Changes to a minibinder against an ABC transporter ATP-binding protein

The target was an ABC transporter ATP-binding protein from the Terrabacteria group.

Target sequence, possibly a single domain: MSEEKGVEMSEIRSTGDLAFQGFLEYPEMRFPSGKFSFLAGPSGSGKSTYLRLLNRTAQPSSGEIFLGEEPISSFEVLDYRRRVLLVPQEVYLKEGTIAENFRLFYRSRREACPDADAMRAALDLCQADFSPEDETATLSGGESQRVFLAFFLSTGPEVLLLDELTAALDESTSKTLLENLKTHAATNGTTVICISHSEALVSEFSDYTARLTGR

Starting binder sequence: MTLDEIIDEVLKKLIKNEDIREDAKEFVKEVLDEYDEDDPDDMEEVVKEVHDAVFMFFLQNQIEPEVEQ

Co-folded model of the target and the binder:
Amino acid sequence: MSEEKGVEMSEIRSTGDLAFQGFLEYPEMRFPSGKFSFLAGPSGSGKSTYLRLLNRTAQPSSGEIFLGEEPISSFEVLDYRRRVLLVPQEVYLKEGTIAENFRLFYRSRREACPDADAMRAALDLCQADFSPEDETATLSGGESQRVFLAFFLSTGPEVLLLDELTAALDESTSKTLLENLKTHAATNGTTVICISHSEALVSEFSDYTARLTGR
Amino acid sequence: MTLDEIIDEVLKKLIKNEDIREDAKEFVKEVLDEYDEDDPDDMEEVVKEVHDAVFMFFLQNQIEPEVEQ
Repeated sequence: MSEEKGVEMSEIRSTGDLAFQGFLEYPEMRFPSGKFSFLAGPSGSGKSTYLRLLNRTAQPSSGEIFLGEEPISSFEVLDYRRRVLLVPQEVYLKEGTIAENFRLFYRSRREACPDADAMRAALDLCQADFSPEDETATLSGGESQRVFLAFFLSTGPEVLLLDELTAALDESTSKTLLENLKTHAATNGTTVICISHSEALVSEFSDYTARLTGR
Repeated sequence: MTLDEIIDEVLKKLIKNEDIREDAKEFVKEVLDEYDEDDPDDMEEVVKEVHDAVFMFFLQNQIEPEVEQ
């Protein structure tokens, strides 16, 4: 038993002494690069907090997190968050068109906004069957969530962190969205780490599942 | 106060990094371009809209509100 554990190069991982506020304790965890992974565990086991630790919107009380060989504390934090991106659970779309919101999103990052064809491609990936010229005021909660996700996916992060992405969607839409995201991750080398309360979706779509046992 | 002064006051309290603050200001002004920049009629509504636009900027860029940058 001695050979080693595999040497990982571009995975995101955390040490076995990782903790938050001294009471949420995490085992050693590793997420394979370019794969569609799930983080599972009982309610209260710290799943959402773990994603925030990975994205540095929360700070650990002990332990370390690595992106490849580098501790994440060594990166400038906003540059890091663009590479390891947590899609917020709140959705905020300004009144106006989807295209106007795309432009505002890219302006906030000081990046060139994609053209209409690229906007459509991102929307299609996210099962948001809309024209960029459609109004945001008419979107349901699930539709708004997918449009908002499309903004983030269009930027091309290395790691995408998703917390209950499909909660507002019917089962058919959820499955298609996860199929598209899994294909996207495989094609583009994007690592996805997803939290879902649906064991059926985890079972069907997970390339790798990390499980928290609580406390 | 002018719109510009309201935006500057809010941003200086929330964002220490000057480059990020300039990006936020450009963004907030674009979100609020329908308001009169020189003499807004309803200051309370304008202040609220500035805070909402800053929240949108923070959300899009993963910046925690009310936590030092």

All structures and effects on binding described here were computed rather than measured, and are at best reasonable guesses.

1. The first mutant carried Q60Y and E64D, and its predicted affinity increased greatly over the starting design. In the binder's third helix, Q60 had rested against target F105 and hydrogen-bonded to S108. Y60 gave up that bond but lay against both residues and also reached target L104 and F148. In the binder's tail, D64 kept the salt bridge that E64 had made with target R52. An aromatic ring filling a largely hydrophobic patch seemed the likelier source of the gain, although neither change was tested alone. This mutant became the incumbent.

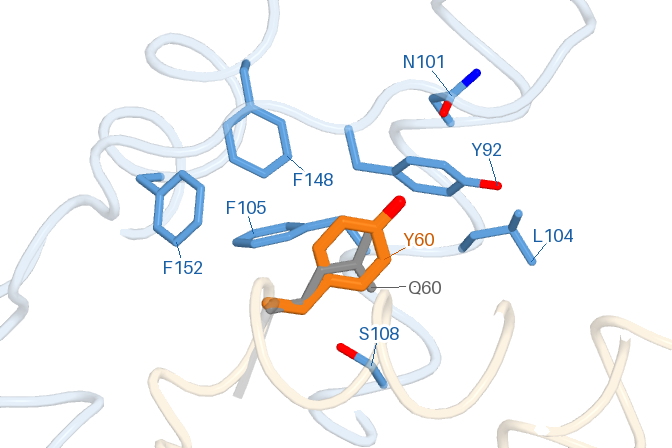
Q60Y near target L104, F105, S108 and F148, with the old side chain in gray, the new one in orange and target residues in blue. Each close-up shows one of several predicted models, with close polar atoms joined by dashes; the text goes by what most predictions agree on, which may be fewer bonds.

2. Combining F27L with I63M gave a poorer predicted binder than the incumbent. In the second helix, L27 still touched target L104 and S108, as F27 had, and added R107. In the tail, M63 took over the isoleucine's contact with target L78. Elsewhere some contacts formed, but binder I20 left target L78 and binder Q69 lost its hydrogen bond to target R81. These mixed shifts did not clearly explain the setback, and both changes were dropped.

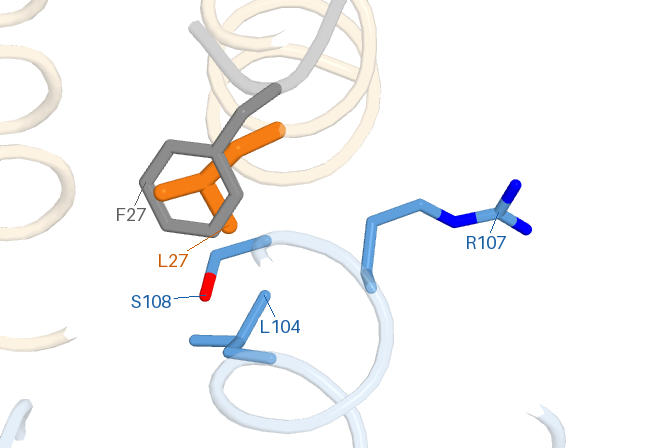
F27L beside target L104, R107 and S108.

3. With E26I and Q62N, predicted affinity stayed about the same. Isoleucine at binder position 26 removed a salt bridge to target R110 and only grazed the surface. Just past the third helix, N62 preserved the glutamine's hydrogen bonds to target N55, R81 and the backbone of L86. The shorter amide apparently did much the same job, and the salt bridge may have been worth little, unless the effects cancelled. The incumbent remained.

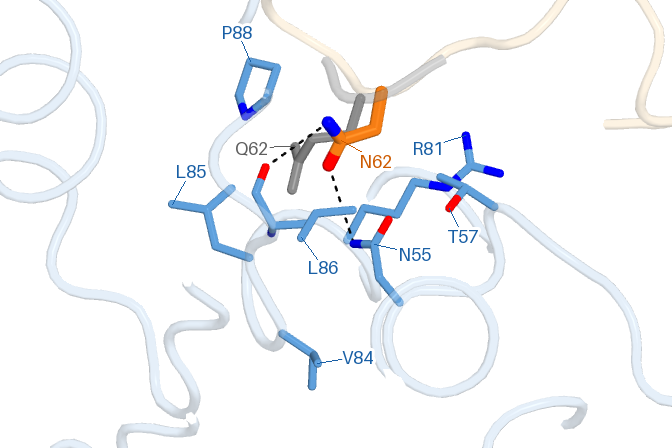
Q62N among target N55, T57, R81 and L86.

4. The mutant with F27Y, L59W and Y60E came out far behind in the prediction. In the incumbent, F27, L59 and Y60 together covered target P88, E90, Y92, L104, F105, S108 and F148. The mutant could not be placed reliably on the target, so there were no new contacts to interpret. A carboxylate would plausibly be costly in the nonpolar surroundings of binder position 60, but crowding by the tryptophan or the added hydroxyl at 27 could also have contributed.

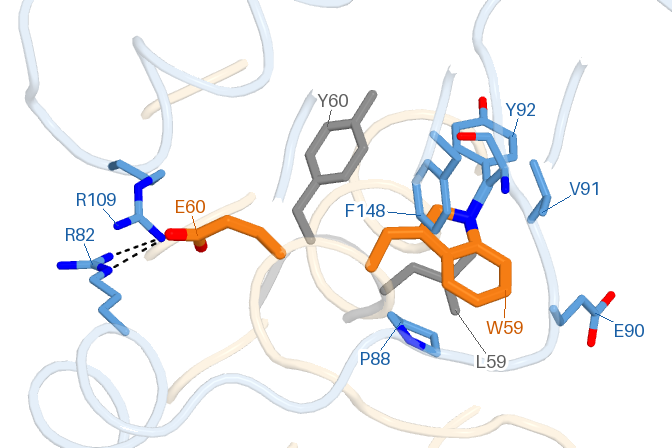
L59W and Y60E with target P88, E90, Y92, R109 and F148.

5. Next came E30R and V31K, which sharply decreased predicted affinity. In the second helix, E30 had formed a salt bridge with target R107, whereas R30 put a positive charge against that arginine. Binder V31 had only brushed target K94 and L104, while K31 pressed against both and brought its own charge close to the lysine. Repulsion from this basic part of the target was a reasonable explanation, though the share of each change was unknown.

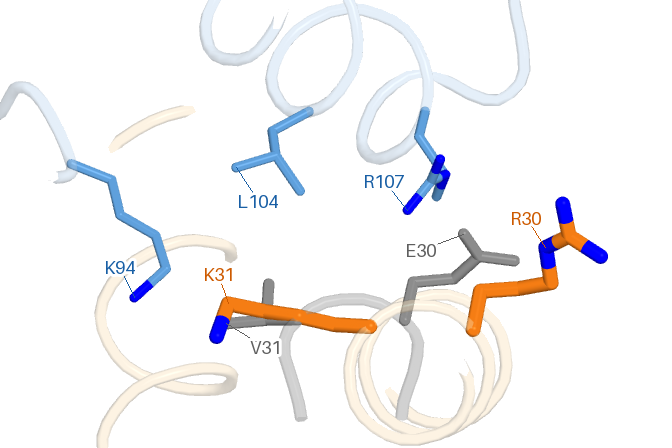
E30R and V31K facing target K94, L104 and R107.

6. A mutant bearing D52E, F55Y and F58L, all in the third helix, was superior by the score. Binder D52 had made no lasting contact, but the longer E52 lay against target Y92 and hydrogen-bonded to it. Y55 retained the phenylalanine's packing with Y92 and added packing and a hydrogen bond with target E90. Binder position 58 had no stable contact before or after. Longer reach and a new hydroxyl probably suited this polar edge of the site. All three changes were carried forward in the new incumbent.

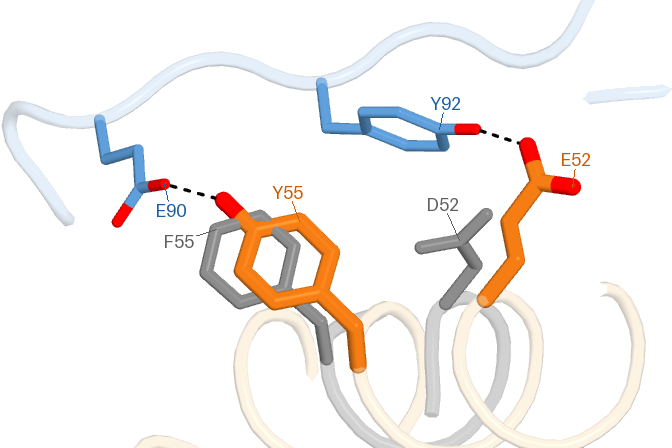
D52E and F55Y next to target E90 and Y92.

7. Predicted affinity decreased with the pair E30D and Q62Y. The shorter D30 still touched target R107 but no longer formed the salt bridge. Y62 kept the backbone hydrogen bond to target R81, while its side chain settled against T57, L86 and P88 instead of R81. Binder E68 also gained a salt bridge to that arginine. The contacts did not reveal which change was responsible, but they showed that new packing need not make a better design.

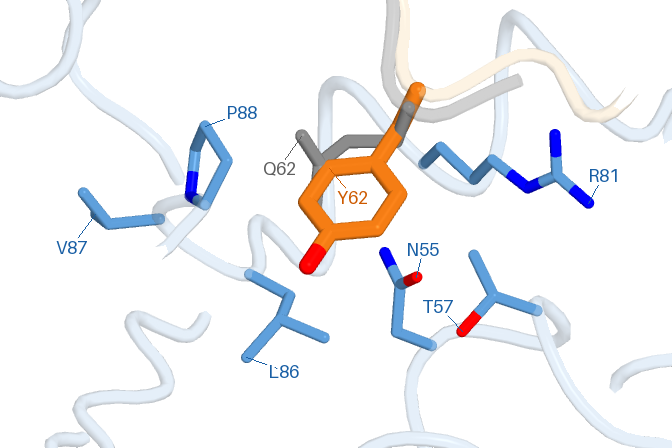
Q62Y surrounded by target T57, R81, L86 and P88.

8. M56I together with L59F finished roughly level with the incumbent in the prediction. I56 held on to target Y92 and L104 but lost the methionine's contact with K94. F59 covered target P88, Y92 and F148, as leucine had, and extended to E90. Meanwhile, binder E52 and Y55 lost their hydrogen bonds to the target. These hydrophobic replacements seemed tolerable, perhaps because added packing offset the lost polar contacts. Neither was adopted.

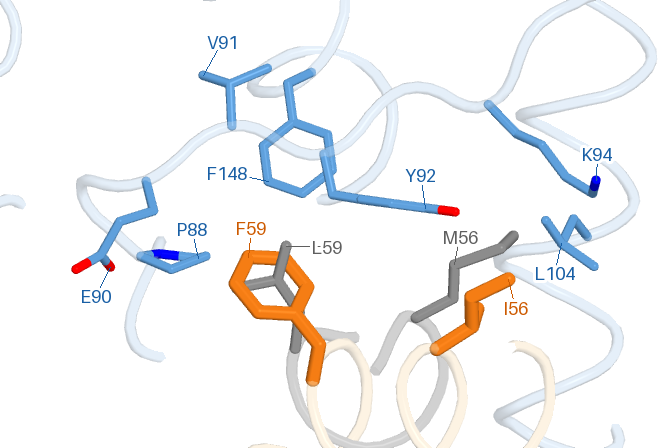
M56I and L59F with target P88, E90, Y92, K94, L104 and F148.

9. The changes K13L, D33S and I63V made little difference to predicted affinity. Binder position 13, in the first helix, and position 33, in a loop, had no persistent contact with the target in either form. I63 had leaned on target L78, which the smaller valine only skimmed, along with R81. Close packing at this tail position therefore appeared to contribute little, and the incumbent stood.

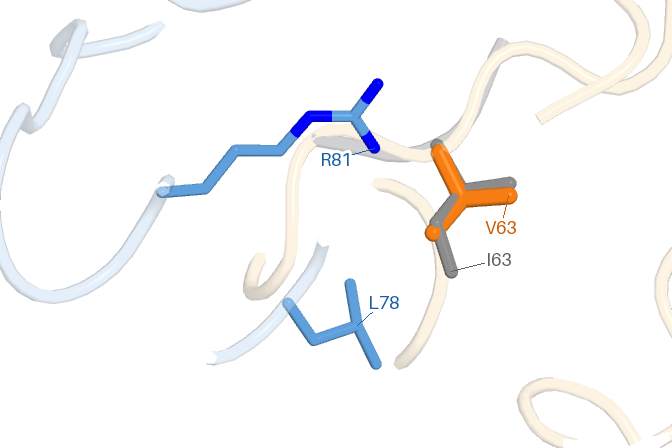
I63V near target L78 and R81.

10. The mutant with E30S and F57M was about as good a predicted binder as the incumbent and did not replace it. S30 stayed in contact with target R107 without the glutamate's salt bridge, and M57 sat against target S108 as the phenylalanine had. This suggested that binder position 30 did not require a negative charge and that position 57 could do without a ring.

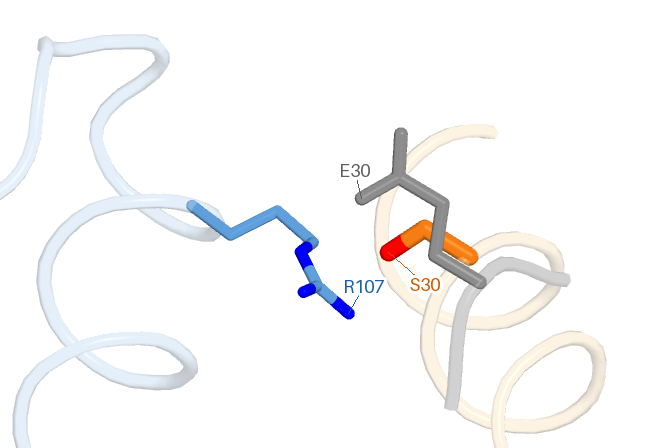
E30S alongside target R107.

11. F57Y and Y60I produced a mutant that was inferior by the score. Y57 made only glancing contact with target S108, where F57 had packed. I60 retained target F105 and picked up R109, but gave up L104, S108 and F148. Binder E52 also came away from target Y92. A short, branched side chain probably could not span the patch that the tyrosine had covered, despite being hydrophobic, although the change at 57 may have added to the loss.

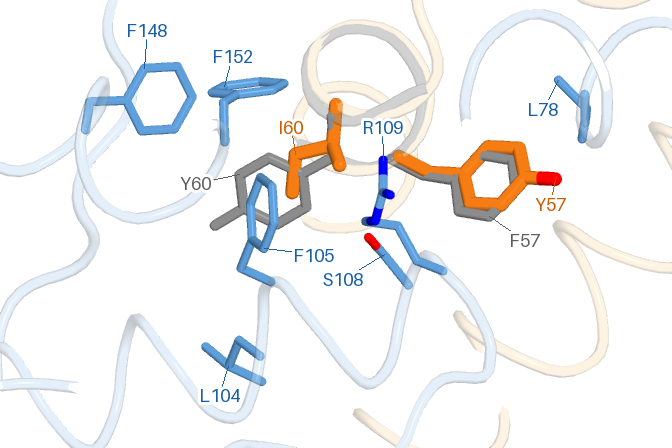
F57Y and Y60I with target L78, L104, F105, S108, R109 and F148.

12. With E30W and Q62N, the mutant came out ahead in the prediction. W30 gave up the salt bridge to target R107 but still lay along that residue and reached L104, as a broad ring can do beside the nonpolar stem of an arginine. N62 kept the backbone hydrogen bond to target R81, touched T57 and bonded to the backbone of L86. Binder E49 and E52 also gained salt bridges to target K94. Q62N had earlier appeared in a neutral pair, which hinted at a role for the tryptophan without isolating it. This mutant became the incumbent.

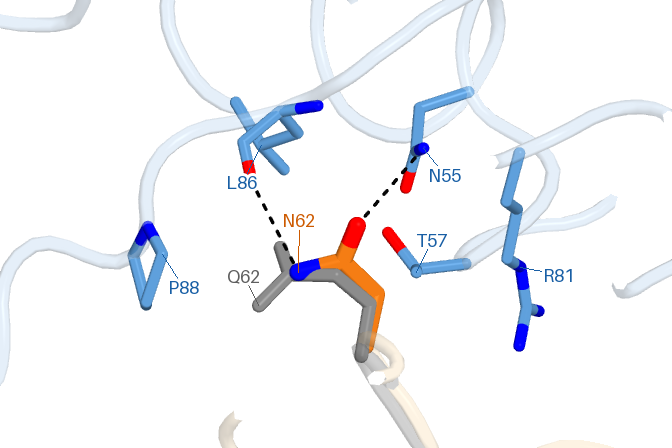
Q62N beside target N55, T57, R81, L86 and P88.

13. The combination of I20A, L59Y and Y60D was a much poorer predicted binder. In the second helix, A20 scarcely reached target L78, against which I20 had rested. Y59 gained a hydrogen bond to target E90 while binder Y55 lost its own, and it no longer touched target F148. D60 hydrogen-bonded to target S108 and stayed against F105, but left L104 and F148. The new polar bonds presumably could not repay uncovering the hydrophobic patch and placing a charge beside it.

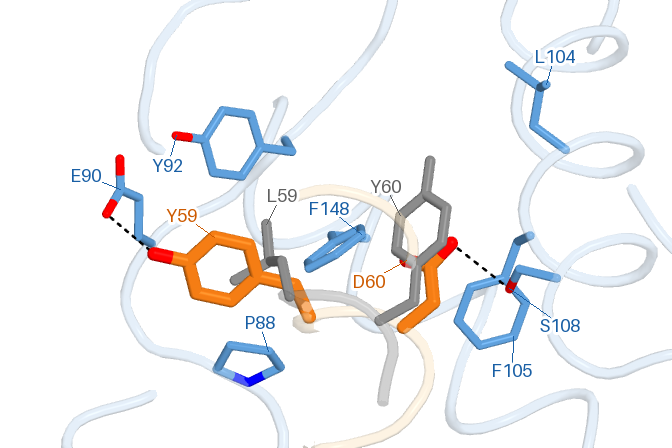
L59Y and Y60D among target E90, Y92, L104, F105, S108 and F148.

14. Taken together, F27L and Y55F were expected to hurt binding. L27 remained against target R107 and S108 but lost the phenylalanine's contact with L104. F55 still lay against target E90 and Y92, yet had no hydroxyl to bond with E90. Hydrogen bonds from binder N61, E68 and Q69 disappeared as well. Both mutants containing F27L had now fallen behind, consistent with a preference for phenylalanine there, though the missing hydroxyl was also a plausible cause here.

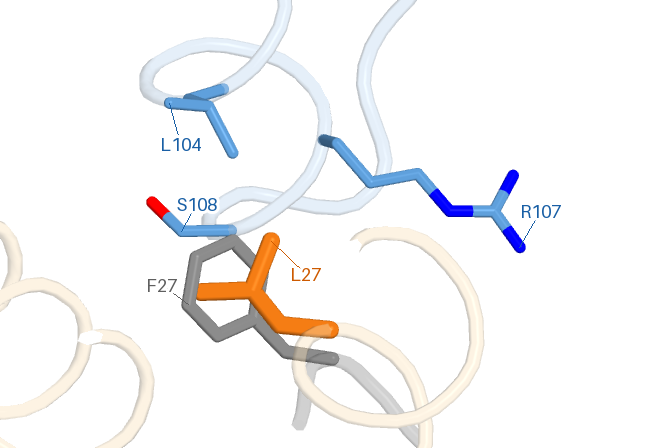
F27L shown with target L104, R107 and S108.

15. Introducing E52P, Y60F and I63R decreased predicted affinity. P52 lost the glutamate's interactions with target Y92 and K94, and proline also tends to disturb a helix. F60 touched the same target residues as the tyrosine. R63 left target L78 and made a backbone hydrogen bond to R81. Binder E49 lost its salt bridge, and binder L59 slipped from target P88 and F148. A disturbed third helix could account for this pattern, so the result said little about the hydroxyl of Y60.

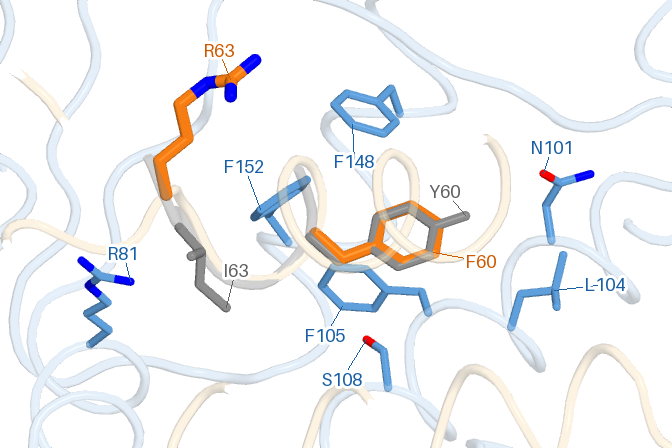
Y60F and I63R with target R81, L104, F105, S108 and F148.

16. The mutant carrying D23N, M56N and L59M was far inferior by the score. N23 replaced a salt bridge to target R110 with a hydrogen bond and packing. N56 touched and hydrogen-bonded to target Y92 but did not reach K94 as the methionine had. M59 only grazed target P88 and E90, whereas leucine had nestled against P88, Y92 and F148. The loss of hydrophobic packing along the third helix was a likely cause, possibly compounded by the missing charge at binder position 23.

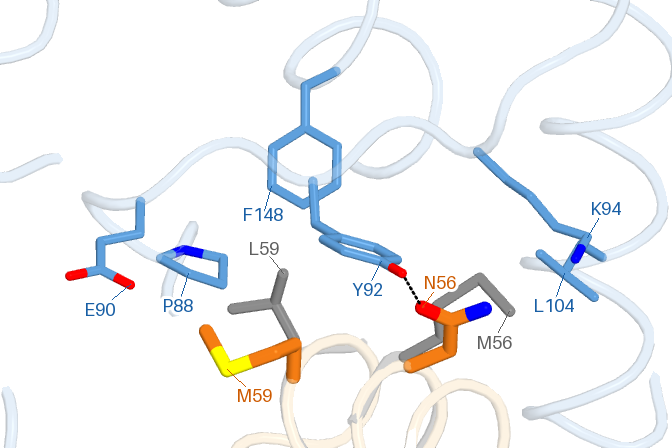
M56N and L59M near target P88, E90, Y92, K94 and F148.

The best design overall was mutant 12, a far better predicted binder than the starting design, with a confidently modelled interface. It carried Q60Y and E64D from mutant 1, D52E, F55Y and F58L from mutant 6, and its own E30W and Q62N.

Final binder sequence: MTLDEIIDEVLKKLIKNEDIREDAKEFVKWVLDEYDEDDPDDMEEVVKEVHEAVYMFLLYNNIDPEVEQ

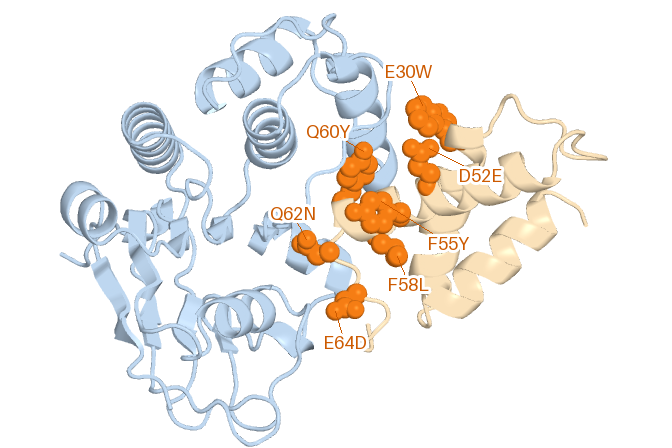
The whole final complex, with the target in pale blue, the binder in pale orange and side chains that differ from the start as orange spheres.

Because changes always came in groups, the preferences of this target were inferred from patterns. Above all, the predictions favored a hydrophobic face on the binder's third helix, with tyrosine at 60 spanning target L104, F105, S108 and F148. Beside it they favored leucine or phenylalanine at 59 against target P88, Y92 and F148, and methionine or isoleucine at 56 against Y92. From the second helix, binder F27 and W30 extended the aromatic cover over target L104 and R107.

Around that center, the predictions favored polar groups able to reach their partners: binder E52 for target Y92 and K94, binder Y55 for target E90, and an amide at binder position 62 near target R81 and L86. The salt bridges from binder positions 26 and 30 appeared dispensable, as did the ring at 57 and close packing at 63. The features to avoid, judging from the mutants that fell behind in the predictions, were an acidic or short branched residue at binder position 60, positive charges at 30 and 31, leucine at 27, proline at 52, and a small polar residue at 56 combined with looser packing at 59.